Student: The target is carboxyvinyl-carboxyphosphonate phosphorylmutase from Enterobacteriaceae, possibly just one domain: MMNFALLHQQDGPLLIANVWDVSSARTAQAAGYQAMGTSSAAIAATYGYDDGDGITFAELHHLLVRLRACCPLPLTVDMEYGYGESPEQIIDNLLTLAELGVAGANLEDSRVQQGKRMLRILLNLHHY

The starting minibinder has 69 residues: RKFLIIATIDFEDDPDIEDFTDEDLEKFKETFEAYAKIVKLFEKKSGNKWSIHIEPKGGEIQVRIEYDD

The predicted pose of the binder on its target:
């Protein structure tokens, strides 16, 4: 998914680099990128997880704290399905990101069920 | 400052379908109603005002949720 909307305040194309640690973030800044985005797959690989395994939200949060402390580029975060088992937990995770001062987040809020894509809506919040 | 959440909901089993059908319209309405409740939760938990924008985008629905303090 291409993340054009995160910093659309700028005219023209926005150059966003994928990053997975402070070193890659600083490289992207030195190369002239205007913003950075995390890749859950790249972070998981860096942390030594096997294919199909992912980091925890606590591990992601720790990385985000370091990125915000060490690189001033606007940051968007790949949140996968939200790192939570309830709408309230996913919303808390997103607000934690907002408090860190990241520029935004992307998440997938759908799932495949019996060959048909179904609305997930943060784990079926709509009946509240 | 601003914080932008982009939620993507893919609702097509066949990504080559480009037309917006009556079934797609119903999914769009359901998505809007559900995310209106989500925005109220964001406002309750954060104490800030949030806005929601929903648009179709090629076989997906993109939901943007923003606040600007």
């Amino acid at each position: 998914m291409m993340n054009f909307a995160l910093l659309h305040q700028q005219d023209g194309p926005l150059l966003i680099a994928n990053v997975w640690d402070v070193s890659s973030a600083r490289t992207a800044q030195a190369a002239g990128y205007q913003a950075m985005g995390t890749s859950s797959a790249a972070i998981a690989a860096t942390y030594g997880y096997d294919d199909g395994d992912g980091i925890t939200f606590a591990e992601l949060h720790h990385l985000l704290v370091r990125l915000r402390a060490c690189c001033p580029l606007p940051l968007t975060v790949d949140m996968e399905y939200g790192y939570g088992e309830s709408p309230e937990q996913i919303i808390d995770n997103l607000l934690t990101l907002a408090e860190l001062g990241v520029a935004g987040a992307n998440l997938e809020d759908s799932r495949v069920q019996q060959g048909k894509r179904m609305l997930r809506i943060l784990l079926n919040l709509h009946h509240y | 400052r601003k914080f932008l959440i982009i939620a993507t909901i893919d609702f097509e089993d066949d990504p080559d379908i480009e037309d917006f059908t009556d079934e797609d319209l119903e999914k769009f309405k359901e998505t809007f109603e559900a995310y209106a409740k989500i925005v109220k939760l964001f406002e309750k938990k954060s104490g800030n005002k949030w806005s929601i924008h929903i648009e179709p985008k090629g076989g997906e629905i993109q939901v943007r949720i923003e606040y600007d303090d």

Where do they meet?

Tutor: The binder's first strand pairs with the target's backbone from A103 to D109. Its helix covers target I91, L94 and L95 and reaches the loop around I121. All structures and binding effects here are computed, with no experiment behind them.

Student: In which direction does D10→R push binding?

Tutor: Upward, by prediction. This strand position originally puts a negative charge near target E108. Arginine forms a salt bridge there instead, and binder D13 gains one with target R117. Relieving the repulsion probably helps. This mutant becomes the incumbent, the best design so far and the basis for further replacements.

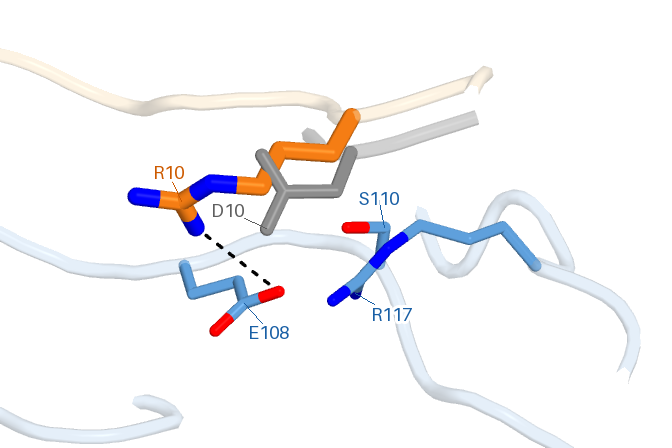
D10→R beside target E108, S110 and R117, with the old side chain gray, the new one orange and target residues blue. Each close-up shows one of several predicted models, with close polar atoms joined by dashes; the description keeps to bonds found in a majority of the models.

Student: How's binding affected by E30→L?

Tutor: Positively, in the prediction, so the incumbent adopts it. The glutamate on the binder's helix has no lasting target contact, while leucine grazes target I121. A nonpolar side chain may suit that loop, though so faint a contact explains little.

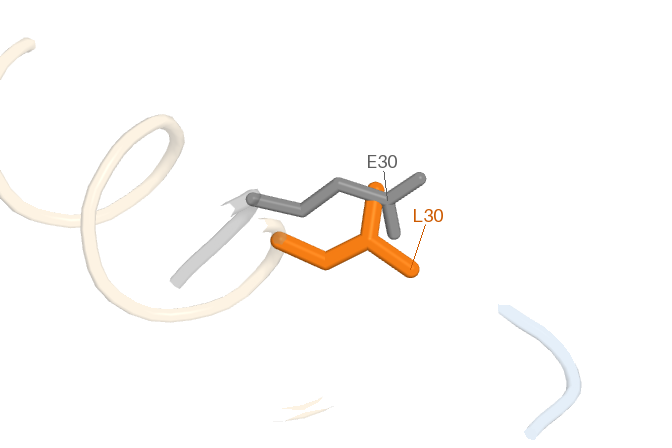
E30→L, with no target residue close enough to draw.

Student: Does I5→V do anything to binding at all?

Tutor: Not really, it's predicted to be neutral. Both branched side chains reach from the binder's strand to target L94, so the extra carbon seems dispensable. The incumbent keeps isoleucine.

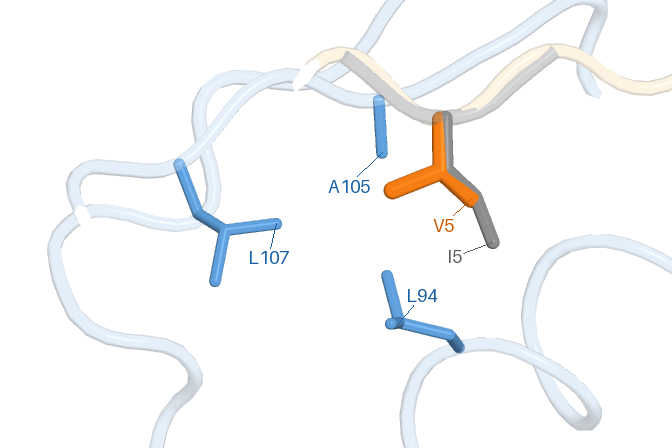
I5→V with target L94, A105 and L107.

Student: Tell me whether the W50→L mutant gains or loses affinity.

Tutor: It loses a great deal of predicted affinity. Tryptophan, on the binder's second strand, rests against target L95, and leucine loses that contact. The large ring probably supplies reach that a smaller hydrophobic group lacks.

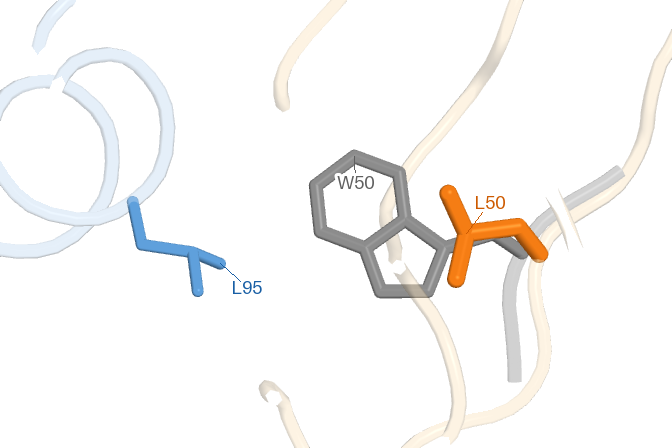
W50→L with target L95.

Student: Do L4→R, R10→E and Y35→I together make the binder bind better?

Tutor: No, it's predicted to bind far worse, with no reliable placement on the target. In the incumbent, L4 pairs with the backbone of target A103 and A105, R10 bridges to target E108, and Y35 hydrogen-bonds to target D109. Glutamate could restore the repulsion and isoleucine lacks the hydroxyl, but the blame can't be apportioned.

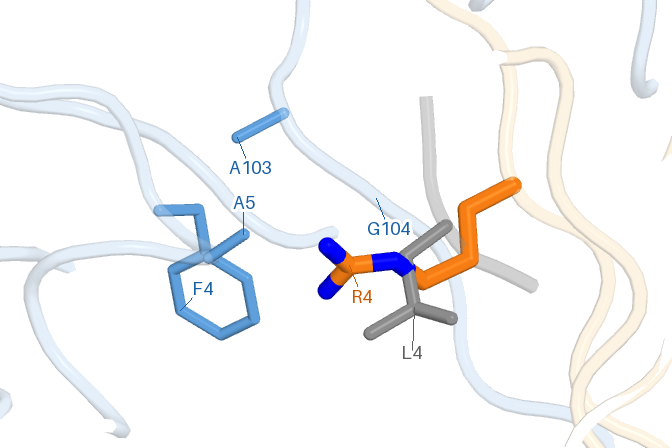
L4→R laid onto the earlier design's pose, with target F4, A5, A103 and G104.

Student: Would the I9→K mutant outcompete the incumbent?

Tutor: No, it's expected to lose badly. The strand's isoleucine nestles against target D109 and L119, whereas the mutant finds no convincing binding mode. Despite the nearby aspartate, the likely problem is burying a charge where hydrophobic packing is needed.

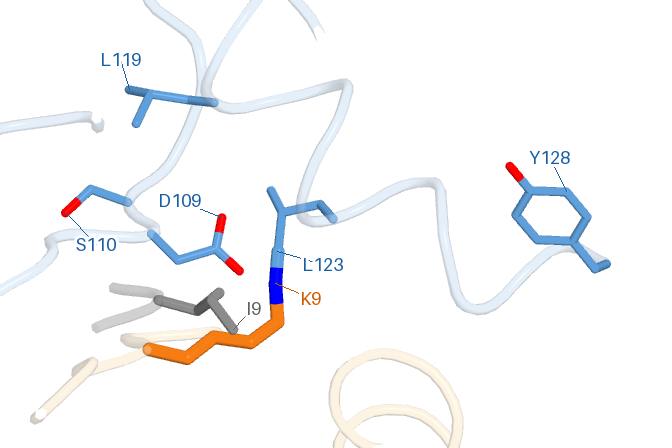
I9→K with target D109, S110, L119, L123 and Y128.

Student: In which direction do A34→S, F42→L and Y67→E push binding?

Tutor: Upward, as modelled, and all three enter the incumbent. On the binder's helix, serine gives up alanine's contact with target I121, and leucine keeps target I91 and L95 but loses L94. Binder K45 also leaves target I91. Position 67, on the third strand, has no persistent contact either way. These losses don't explain the gain, and no single replacement can claim it.

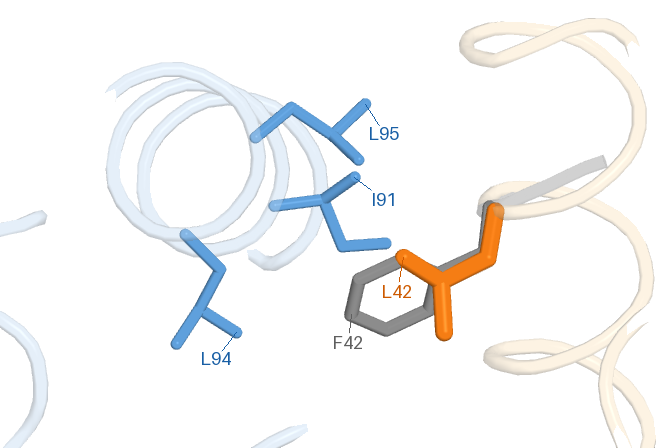
F42→L with target I91, L94 and L95.

Student: How's binding affected by R1→Q, T8→V and N48→K?

Tutor: It isn't, really, in the prediction, so the incumbent stands. Glutamine adds a contact with target A103, while loop position 48 stays unengaged. Valine retains threonine's hydrogen bonds to target L107 and D109, which makes sense because they use the backbone.

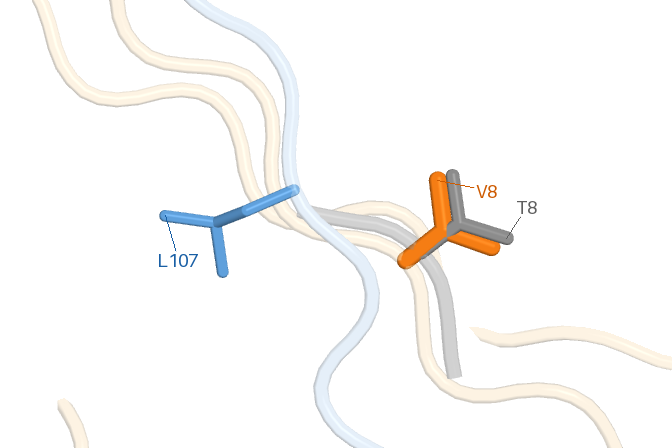
T8→V with target L107.

Student: Does L41→M do anything to binding at all?

Tutor: Not really, the computed result is about even. Leucine on the binder's helix lies against target E88 and I91. Methionine, also nonpolar, keeps both and reaches P87 without evident benefit. Leucine stays.

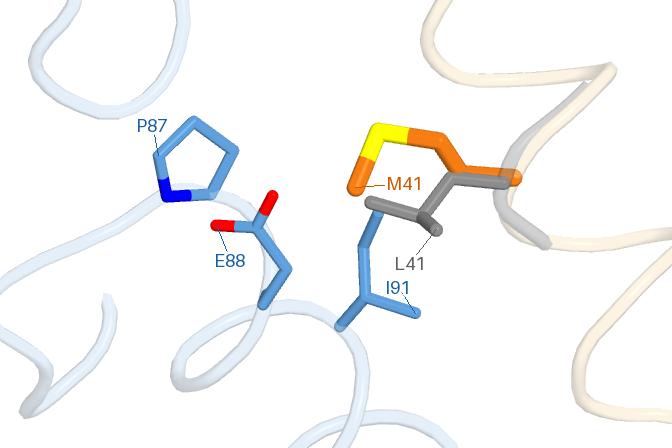
L41→M with target P87, E88 and I91.

Student: Tell me whether the mutant with I6→L, L41→N and L42→W gains or loses affinity.

Tutor: It loses heavily by prediction, and its position on the target becomes uncertain. The incumbent's I6 pairs with target A105 and L107 and touches N106, while both leucines cover target I91. Leucine favors strands less than isoleucine, asparagine is polar, and tryptophan may crowd the patch. Any of these could contribute.

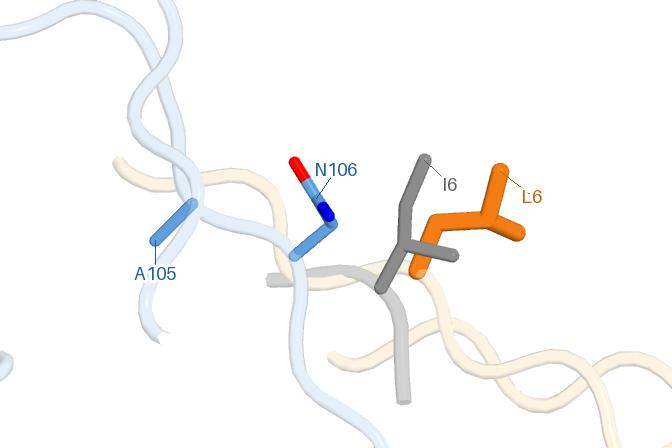
I6→L laid onto the earlier design's pose, with target A105 and N106.

Student: Do F3→W, Y35→W and K37→R make the binder bind better?

Tutor: No, predicted binding is much worse, and no trustworthy complex emerges. Binder F3 normally fits among target L94, L97, A98 and V102 to G104, and Y35 meets target D109 and I121. K37 has no regular partner. Either larger ring might not fit, but neither is isolated here.

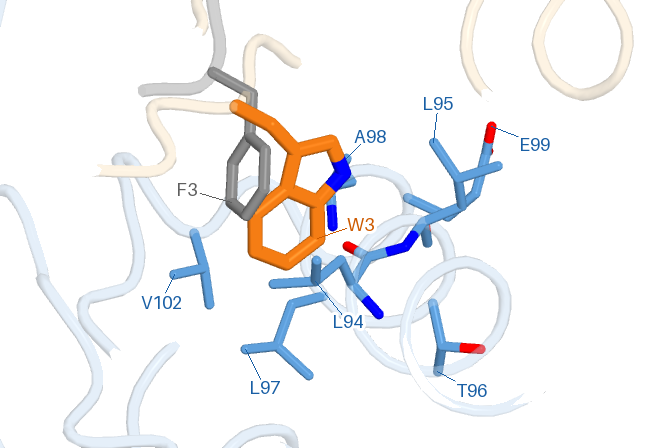
F3→W laid onto the earlier design's pose, with target L94 to E99 and V102.

Student: Would the F11→Y mutant outcompete the incumbent?

Tutor: Plausibly not; the predictions look evenly matched. This binder loop residue trades its contact with target Y128 for light brushes with R117 and L119. The added hydroxyl brings no apparent advantage, so phenylalanine remains.

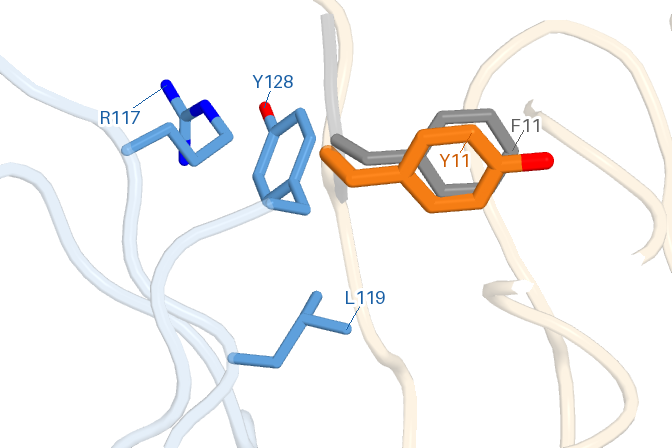
F11→Y with target R117, L119 and Y128.

Student: In which direction does Y35→M push binding?

Tutor: Downward, the prediction says. Tyrosine hydrogen-bonds to target D109 and leans on I121, whereas methionine only skims target L122. Binder A7, R10 and F11 also lose contacts with target L107, S110 and Y128, respectively. The ring and hydroxyl may therefore steady the surrounding interface, consistent with the setbacks in both combinations that replace Y35.

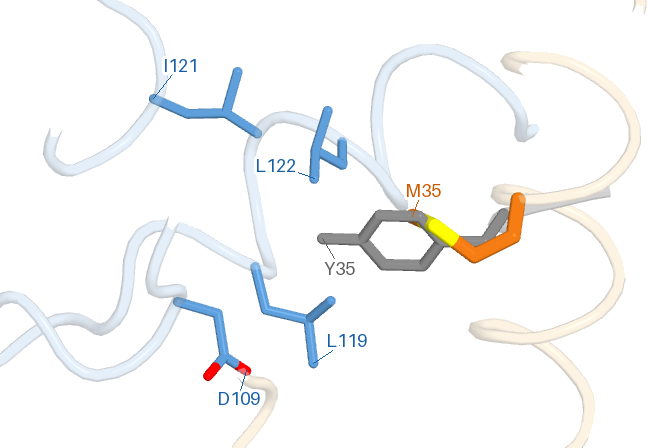
Y35→M with target D109, L119, I121 and L122.

Student: How's binding affected by S34→A?

Tutor: Hardly at all, as computed, so serine stays. It has no stable target contact, while alanine just reaches target L122 and binder L30 loses target H126. This reversal suggests that the earlier gain owes more to F42→L, Y67→E or both.

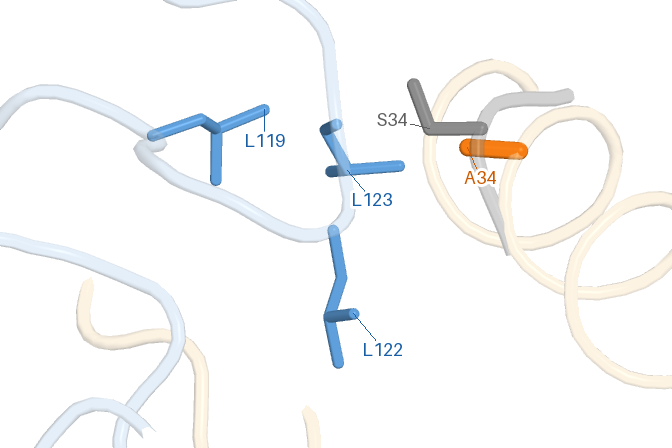
S34→A with target L119, L122 and L123.

Student: Do K27→L, L30→E and L41→E do anything to binding at all?

Tutor: Yes, they're predicted to weaken it, and the binder shifts. Position 27 exchanges target Y128 for glancing contacts with R117 and L119. Position 30 loses target L119 and H126, which the incumbent's leucine by now touches. Position 41 keeps target I91 but leaves E88, perhaps repelled. The helix finds new contacts with target L95, L123 and L125, but binder F11, D13 and Y35 lose target Y128, R117 and I121, respectively. Undoing E30→L is a reasonable suspect, though it isn't separated from the others.

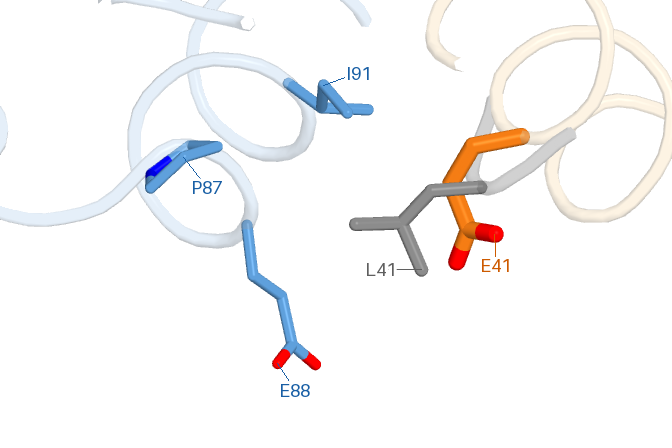
L41→E with target P87, E88 and I91.

Student: Tell me whether the I38→E mutant gains or loses affinity.

Tutor: It suffers a large predicted loss. Isoleucine on the binder's helix sits against target L122, and with glutamate no dependable arrangement appears. A carboxylate is probably costly to bury against this hydrophobic surface.

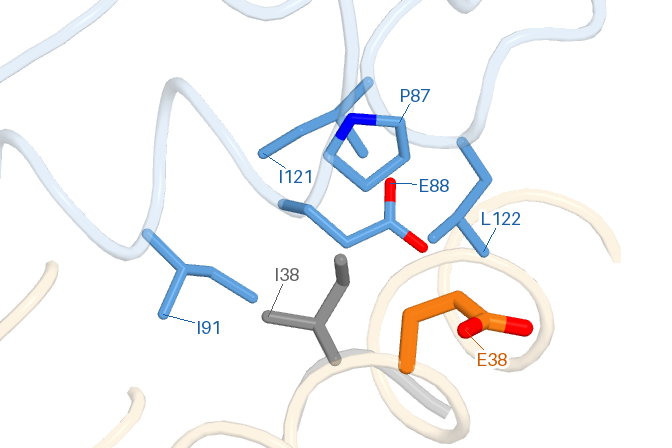
I38→E laid onto the earlier design's pose, with target P87, E88, I91, I121 and L122.

Student: Which design comes out best overall?

Tutor: The one carrying D10→R, E30→L, A34→S, F42→L and Y67→E, predicted to bind far better than the start through a confidently modelled interface: RKFLIIATIRFEDDPDIEDFTDEDLEKFKLTFESYAKIVKLLEKKSGNKWSIHIEPKGGEIQVRIEEDD

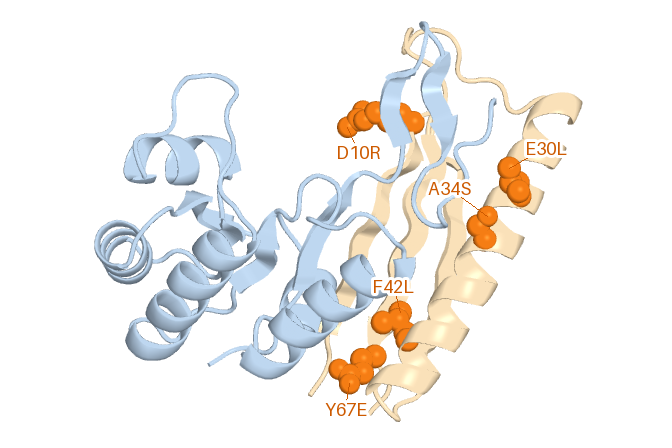
The final complex, with the target pale blue, the binder pale orange and side chains that differ from the start as orange spheres.

Student: What does this target want from a binder?

Tutor: The predictions favor a strand whose positions 4, 6 and 8 pair with the target's backbone, flanked by nonpolar side chains: F3 among target L94, L97 and A98, isoleucine or valine at 5, and I9 against target L119. Arginine is preferred to aspartate at binder position 10, although its salt bridge to target E108 is absent from the final model. Binder D13 and K45 pair with target R117 and D92.

On the binder's helix, they favor L30, Y35 for its hydrogen bond to target D109, I38 against target L122, leucine or methionine at 41, and L42 over target I91 and L95. W50 adds a large ring against target L95.

Avoid lysine at binder position 9, glutamate at 38, and giving up the rings at 35 and 50. Tryptophan at 3, 35 or 42 and polar residues at 41 are also suspect, but that evidence comes only from combined replacements.